Designing a minibinder for a luciferase domain-containing protein

The target is a luciferase domain-containing protein from Streptosporangiales.

Target sequence: MAGMTAWRRTAERHGPYVARAVAEFRSWPALAVSDTRRGPKFAVHGTEILRLSGADEVQVRLTAPAIDRLAPYLRECGQVQACPDRAWVAVQVDAEPDLDLLFALTSVAIKEHVA

Starting binder sequence: SILYYYPLSQLKYLFSNNPTVVVRISRKTLERLKKIFYAEYSEEELEEMERVVEEYKRRGGKLEIIVEN

Here is the predicted structure of the unmutated complex.
């Protein structure tokens, strides 16, 4: 099946920390998970809030207002980068502390989308 | 609480399904996450998280938090 091949190929390109993050997110009751040919989608109330954008990168939909409030603290986090879409940030995830940060930012994103 | 990076629903799920929960976090990461969470969570939301943790302990749950250097 072409769809399964593409999905399997995407999963094979993830680094170990992104793979661990995906496994953890599947266990989160607040995240609706849909498995697609391009990989899993994680949504809150129908809005996708996570993108598996690279082997060691996850993008999080924090929203522009939350990014503005958090900017002073995010600037201290070298693993967090801006995205062209102002509602999103990119998180580099290649060590254990990066997972903790990713989970914290995802929790904020969930909160922003359930309100 | 050191569980700041979990949504409240995930904490409740973990506590309902596990008699022991162990969290490991470095001191540097903990201090960074506190700043983010205090910026984004109201006093009321933080108090609710504390109530969930206290109820878990009151029912015999064991929460271990290990801060690593």
């Amino acid at each position: 099946m072409a769809g399964m091949t593409a999905w399997r190929r995407t999963a094979e390109r993830h680094g170990p920390y992104v793979a661990r993050a995906v496994a953890e997110f599947r266990s989160w009751p607040a995240l609706a998970v849909s498995d697609t040919r391009r990989g899993p989608k994680f949504a809150v109330h129908g809005t996708e809030i996570l993108r598996l954008s690279g082997a060691d990168e996850v993008q999080v939909r924090l929203t522009a207002p939350a990014i503005d409030r958090l900017a002073p603290y995010l600037r201290e986090c070298g693993q967090v980068q801006a995205c062209p879409d102002r509602a999103w940030v990119a998180v580099q995830v290649d060590a254990e502390p990066d997972l903790d940060l990713l989970f914290a930012l995802t929790s904020v994103a969930i909160k922003e989308h359930v309100a | 609480s050191i569980l700041y990076y979990y949504p409240l629903s995930q904490l409740k799920y973990l506590f309902s399904n596990n008699p022991t929960v162990v969290v490991r976090i470095s001191r540097k990461t903990l201090e960074r996450l506190k700043k983010i969470f205090y910026a984004e969570y109201s006093e009321e939301e933080l108090e609710e998280m504390e109530r969930v943790v206290e109820e878990y302990k009151r029912r015999g749950g064991k929460l271990e938090i290990i801060v690593e250097n």

Every structure here is a computed model, and every verdict on binding is a prediction drawn from it, not a measurement.

1. Q: Y to F at binder position 41: good idea or bad idea for binding?

A: Bad idea; predicted binding drops. In this loop, tyrosine rests against target K111, while phenylalanine also reaches S107 and V108. Other contacts appear too, but binder Q10 loses its hydrogen bond to target S27 and its contact with P29, which may outweigh the gains. Only improvements carry forward, so the starting sequence remains the working design.

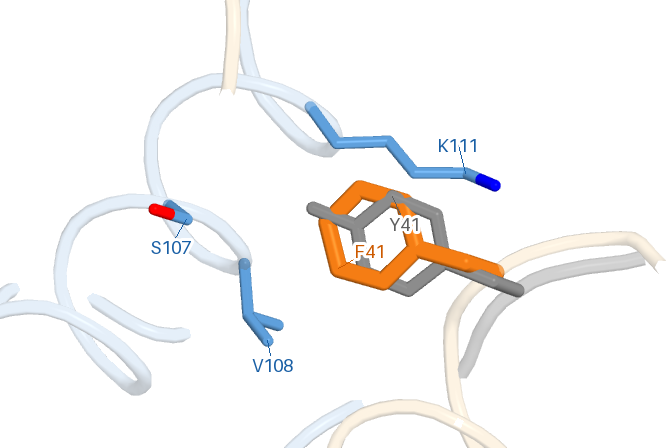
Y to F at position 41 beside target S107, V108 and K111, with the old side chain gray, the new one orange and target residues blue. Throughout, dashed lines are the polar contacts of just the one model drawn; the description keeps to bonds found in a majority of the models.

2. Q: Would skipping L to Y at position 33 mean missing a better binder?

A: No, predicted binding declines. Leucine, on the binder's second helix, sits against target D100 and L101, whereas tyrosine meets A104 instead. The larger, more rigid ring probably fits this spot poorly.

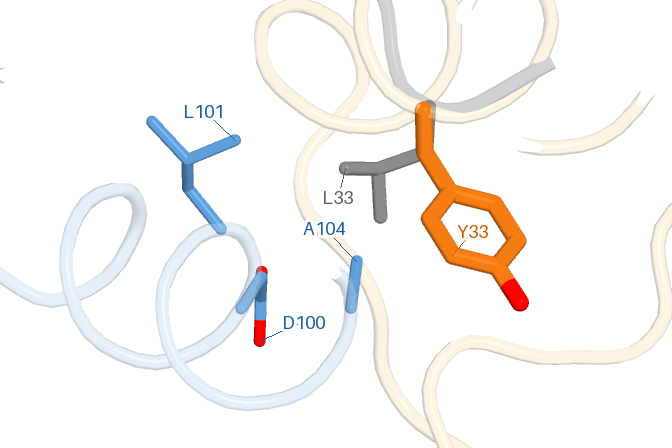
L to Y at position 33, with target D100, L101 and A104.

3. Q: Evaluate Q to M at position 10: better binder, worse binder, or equivalent?

A: A far worse binder, by prediction. Glutamine, on the binder's first helix, hydrogen-bonds to target S27 and lies against W28 and P29. Methionine keeps only W28, which suggests the polar amide matters.

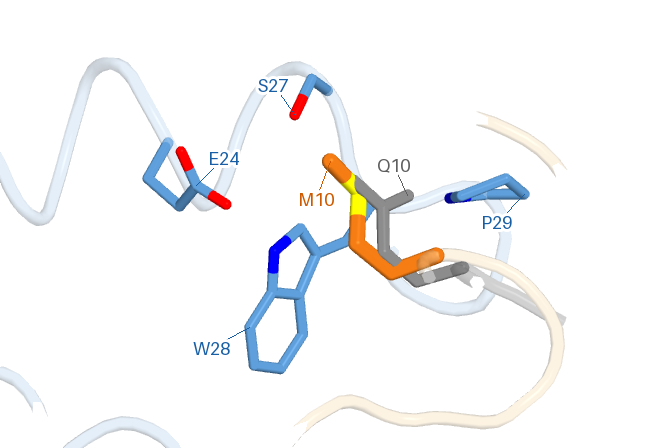
Q to M at position 10, with target E24, S27, W28 and P29.

4. Q: Is T to L at position 29 harmful or helpful?

A: Harmful, the model predicts. This second-helix residue trades target D100 for P97, and farther along the helix binder A39 loses target Y73. The extra bulk may disturb how the helix sits.

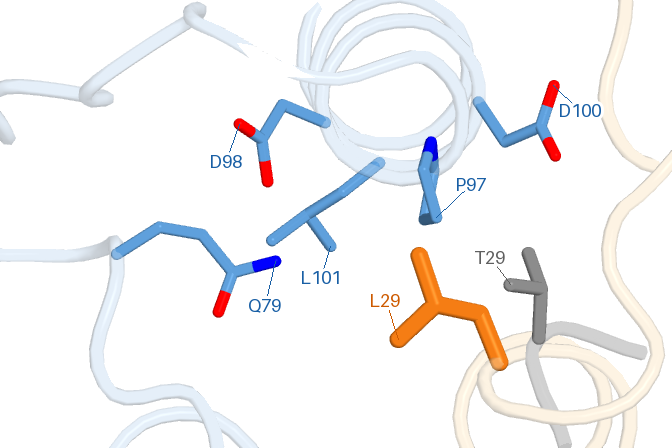
T to L at position 29, with target P97, D100 and their neighbors.

5. Q: Quick check on Y to S at position 6 plus P to S at position 7: gain, loss, or wash?

A: A predicted loss. Loop position 6 only grazes the target either way. Proline nestles against target W28 and S107, while its replacement offers a hydrogen bond to S107, and binder Y5 loses its own backbone hydrogen bond with that residue. The serines may loosen the loop, though their effects can't be separated.

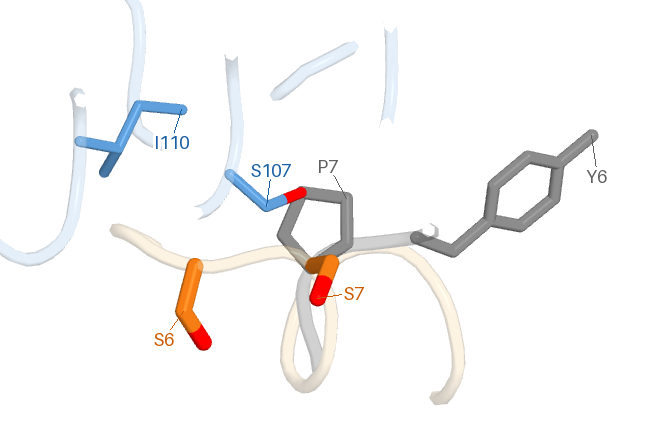
Y to S at position 6 and P to S at position 7 near target S107 and I110, with the old binder laid onto the new pose.

6. Q: Where does the variant with A to S at position 39 and Y to R at position 41 land relative to the working design?

A: Far below it in predicted binding. Serine weakens the second helix's contact with target Y73. Arginine gains a hydrogen bond to target S107 but brings a positive charge close to K111. Lost packing, repulsion or both could be responsible.

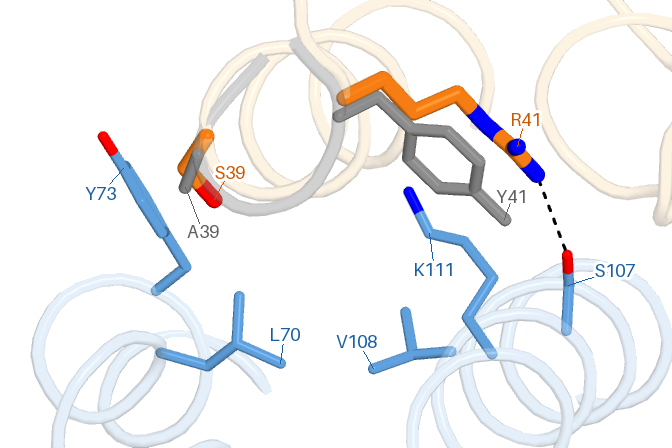
A to S at position 39 and Y to R at position 41, with target L70, Y73, S107, V108 and K111.

7. Q: I to N at position 25: good idea or bad idea?

A: Bad idea; modeled binding falls. Either side chain on this strand only brushes target D100. Around it, binder Y5 gains a hydrogen bond to target D100, while binder T29 loses touch with it. These contacts don't clearly explain the decline.

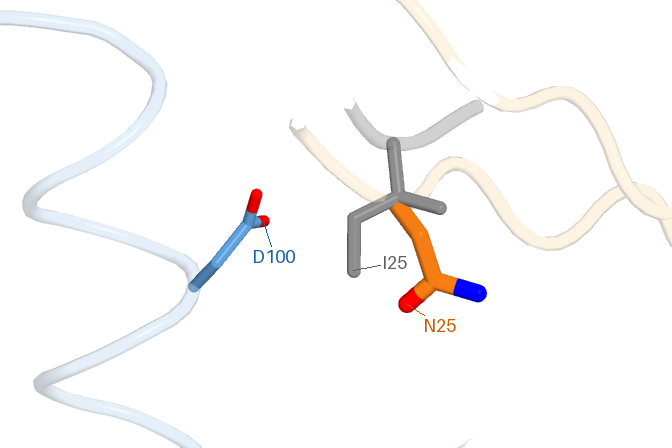
I to N at position 25, with target D100.

8. Q: Would skipping P to N at position 7 plus E to L at position 40 mean missing a better binder?

A: No, predicted binding declines sharply. On the second helix, leucine preserves glutamate's packing with target L70 and V108, but the salt bridge to R69 and the backbone hydrogen bond with K111 vanish. Asparagine also gives up proline's fit against target W28 and S107, so either mutation could be costly.

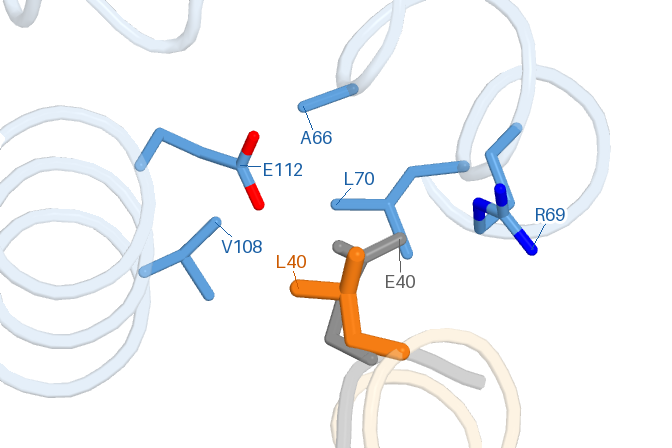
E to L at position 40, with target A66, R69, L70, V108 and E112.

9. Q: Evaluate R to Q at position 32: better binder, worse binder, or equivalent?

A: A better binder, by prediction. Arginine on the second helix leans on target C77, while glutamine only skims E76 and C77. Binder I36 now reaches target L105, so removing a long, charged side chain may let the helix settle. This variant becomes the working design.

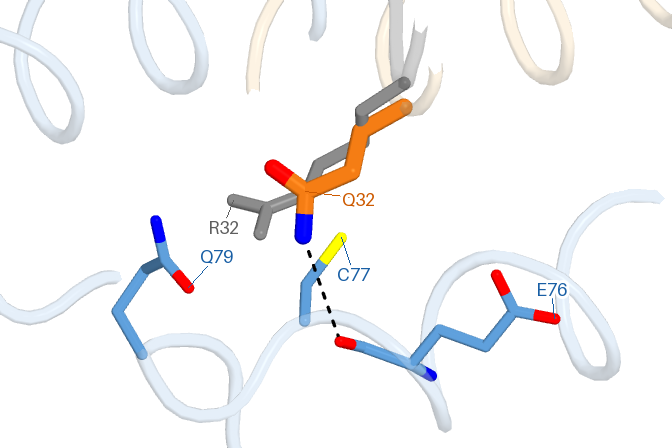
R to Q at position 32, with target E76, C77 and Q79.

10. Q: With binder Q32 in place, is L to Y at position 33 harmful or helpful?

A: Very harmful, the model predicts. Leucine touches target D100, L101 and A104, and tyrosine retains only A104. Binder I36 also loses target L105, again suggesting that the ring unsettles the helix.

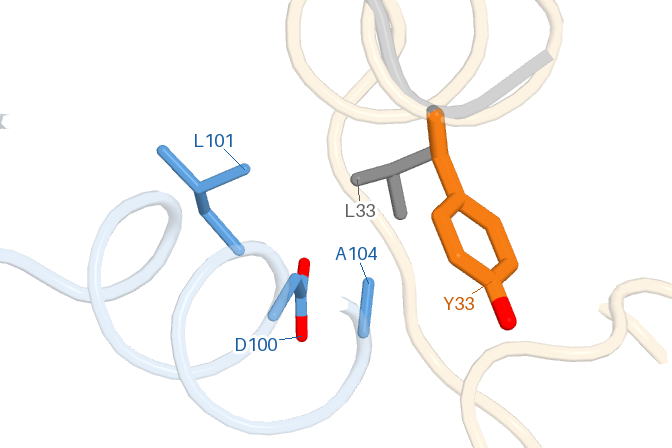
L to Y at position 33, with target D100, L101 and A104.

11. Q: Quick check on P to S at position 7 plus Q to V at position 10: gain, loss, or wash?

A: A computed loss. Serine swaps proline's packing against target W28 and S107 for a backbone hydrogen bond with S107. Valine still meets target W28, but misses P29 and cannot replace the hydrogen bonds glutamine now makes to E24 and S27. Both mutations may contribute.

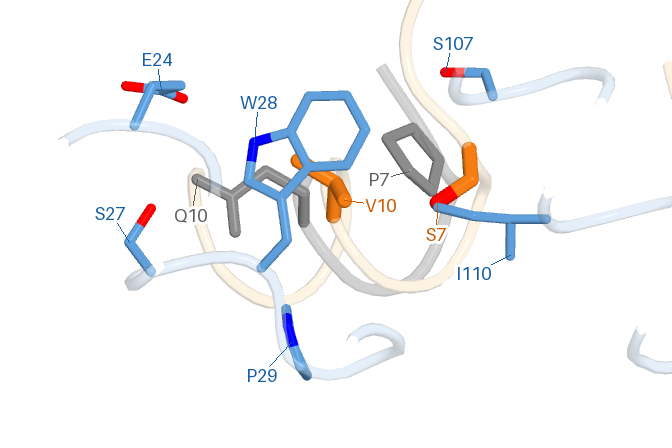
P to S at position 7 and Q to V at position 10, with target E24, S27, W28, P29, S107 and I110.

12. Q: Where does Q to P at position 10 land relative to the working design?

A: Below it, as modeled. Proline makes no lasting contact, the binder shifts, and its second helix loses interactions with target Y73, A104 and K111. Proline lacks glutamine's side-chain amide and tends to distort helices, either of which could explain the move.

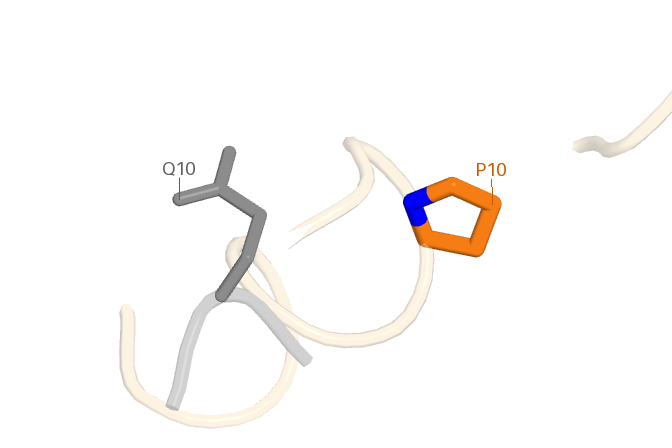
Q to P at position 10, with the old binder laid onto the new pose and no target residue close enough to draw.

13. Q: Y to L at position 6 plus Y to N at position 41: good idea or bad idea?

A: Neither, really. Predicted binding holds steady. Leucine takes over tyrosine's contact with target W28, and asparagine replaces packing against K111 with a hydrogen bond. Keeping the same partners may be why the pair is tolerated. The working design stays as it is.

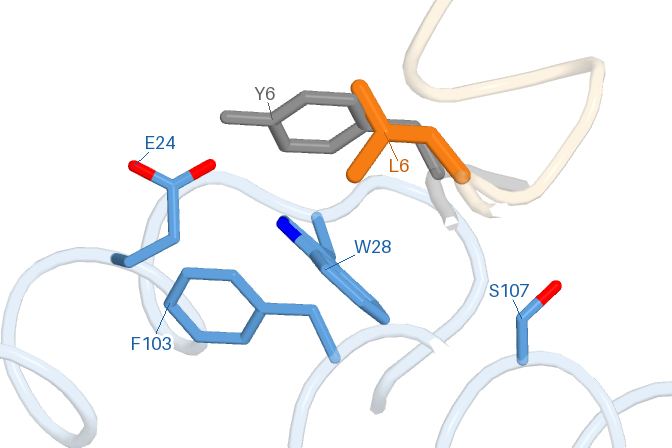
Y to L at position 6, with target E24, W28, F103 and S107.

14. Q: Would skipping P to Q at position 7 plus T to L at position 29 mean missing a better binder?

A: No, binding is expected to weaken. Glutamine abandons target W28 and S107, and binder Y5 loses its backbone hydrogen bond. Leucine touches both target P97 and D100 here, but it was unfavorable alone earlier, so the loop may not be the only problem.

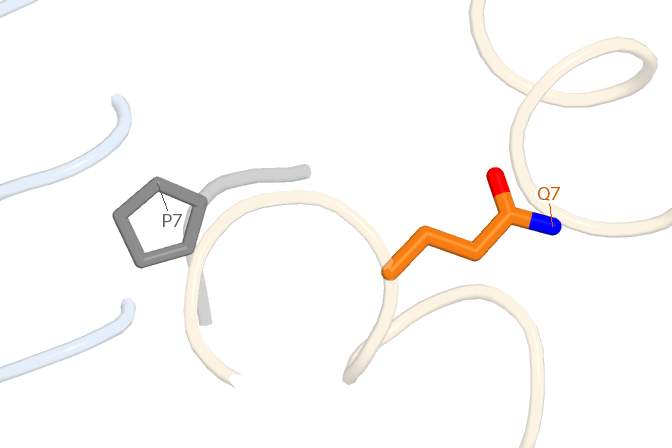
P to Q at position 7, with the old binder laid onto the new pose and no target residue near enough to show.

15. Q: Evaluate Q to M at position 10, now alongside binder Q32: better, worse, or equivalent?

A: Worse, by prediction. Methionine maintains contact with target W28 and P29 but forfeits the hydrogen bonds to E24 and S27. With the packing preserved, those bonds look like the reason glutamine suits this site.

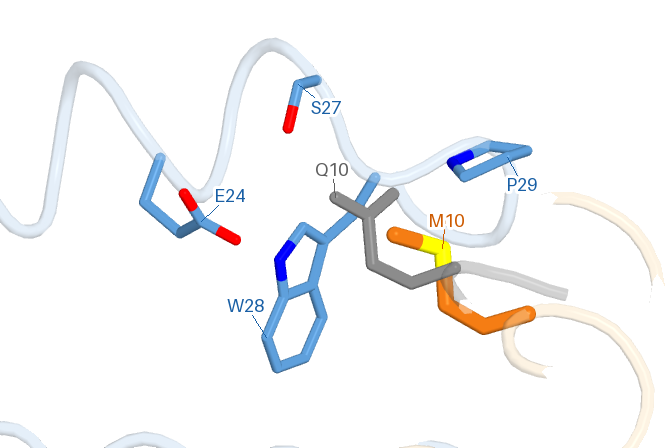
Q to M at position 10, with target E24, S27, W28 and P29.

16. Q: Is Y to W at position 5 plus A to K at position 39 harmful or helpful?

A: Neither, the model predicts. Tryptophan keeps target A104 and the backbone hydrogen bond with S107 but loses F103. Lysine extends alanine's contact with target Y73 to R69 and L70. Gains and losses may cancel, and neither mutation is kept.

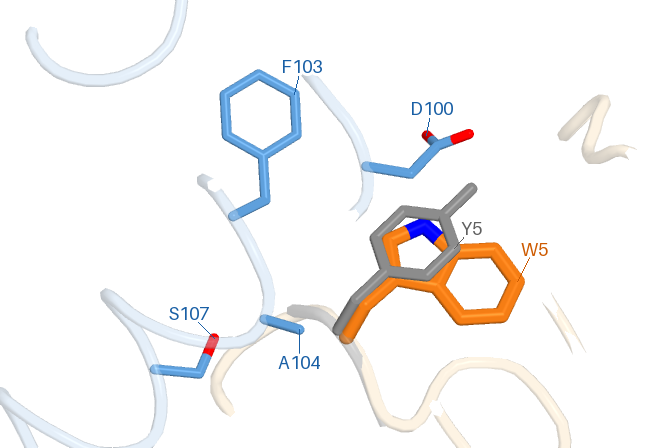
Y to W at position 5, with target D100, F103, A104 and S107.

17. Q: Quick check on Y to E at position 4 plus A to G at position 39: gain, loss, or wash?

A: A large predicted loss. Loop position 4 gives up a faint touch on target S107, and glycine loses Y73. That seems little for such a drop, so glycine's tendency to destabilize helices or glutamate's added charge may also matter.

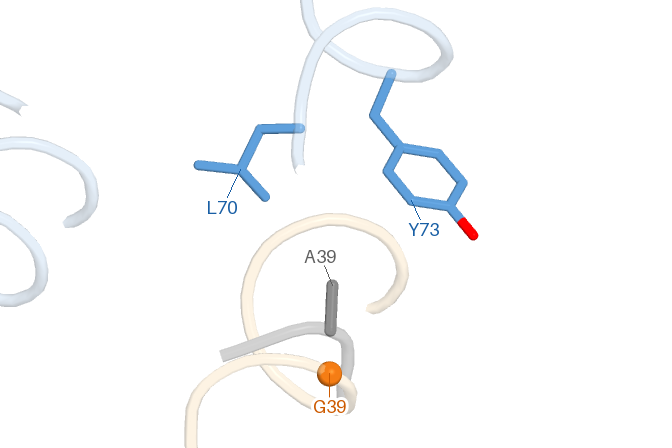
A to G at position 39, with target L70 and Y73.

18. Q: Where does Q to L at position 32 land relative to the working design?

A: Far above it in predicted binding. Leucine sits against target C77, which glutamine only skimmed, and binder F37 gains target S107. The improvement comes even though binder K35 loses its salt bridge to target E76 and binder A39 loses target Y73. Arginine also reached target C77, so the advantage likely lies in covering it with a compact, nonpolar side chain. This becomes the working design.

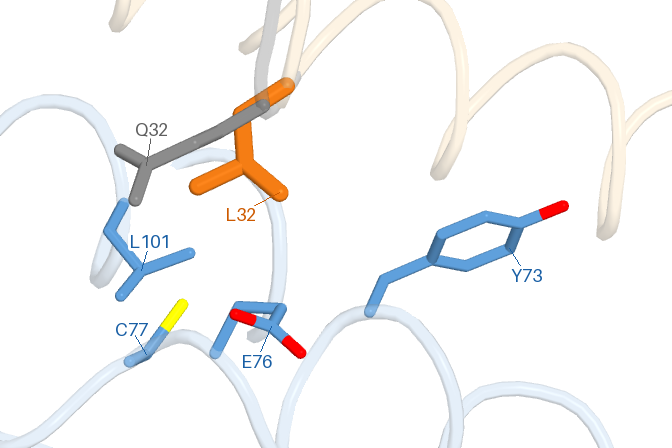
Q to L at position 32, with target Y73, E76, C77 and L101.

19. Q: Y to K at position 5 plus Y to F at position 41: good idea or bad idea?

A: Good idea; predicted affinity rises. Lysine retains tyrosine's contacts with target D100, F103 and A104 and the backbone hydrogen bond with S107, and adds a salt bridge to D100. Phenylalanine spreads across target S107, V108 and K111. It was unfavorable alone in the starting design, and lysine is never tried alone, so the credit goes to the pair. Both are kept.

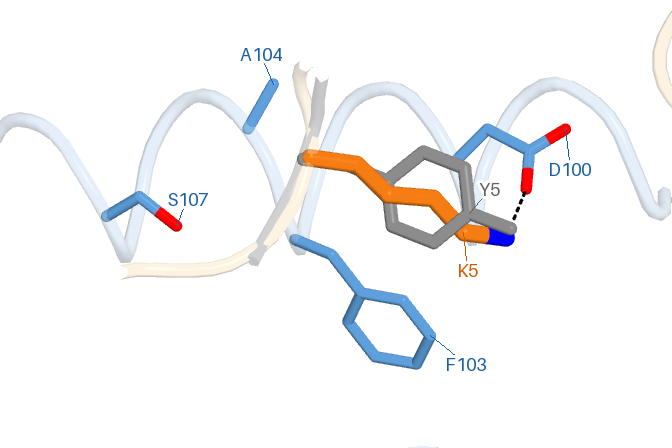
Y to K at position 5, with target D100, F103, A104 and S107.

The best design combines Y to K at position 5, R to L at position 32 and Y to F at position 41. It has a confidently modeled interface and is predicted to bind far better than the start.

Final sequence: SILYKYPLSQLKYLFSNNPTVVVRISRKTLELLKKIFYAEFSEEELEEMERVVEEYKRRGGKLEIIVEN

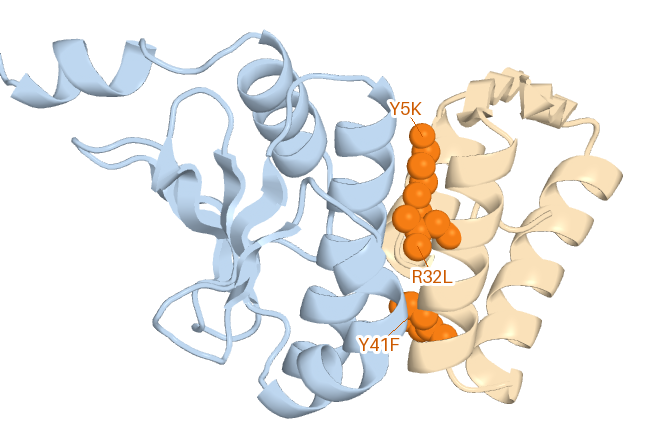
The final complex, with the target pale blue, the binder pale orange and the side chains that differ from the start as orange spheres.

So what does this target want? Along the binder's second helix, the predictions favor nonpolar side chains: L32 against target C77, L33 against target D100, L101 and A104, I36 against target L70 and L105, and F37 against target A104 and S107. The favored design also pairs opposite charges, with binder K5, E40 and E45 meeting target D100, R69 and K111 respectively, and has binder F41 in the company of K5.

Around target W28, the predictions favor a rigid proline at binder position 7 and a hydrogen-bonding glutamine at 10. They argue against methionine or proline at 10, asparagine at 25, leucine at 29 and tyrosine at 33. With less certainty, since these mutations come in pairs, they also discourage serine or glycine at 39, losing the acid at 40, and placing arginine at 41 beside target K111.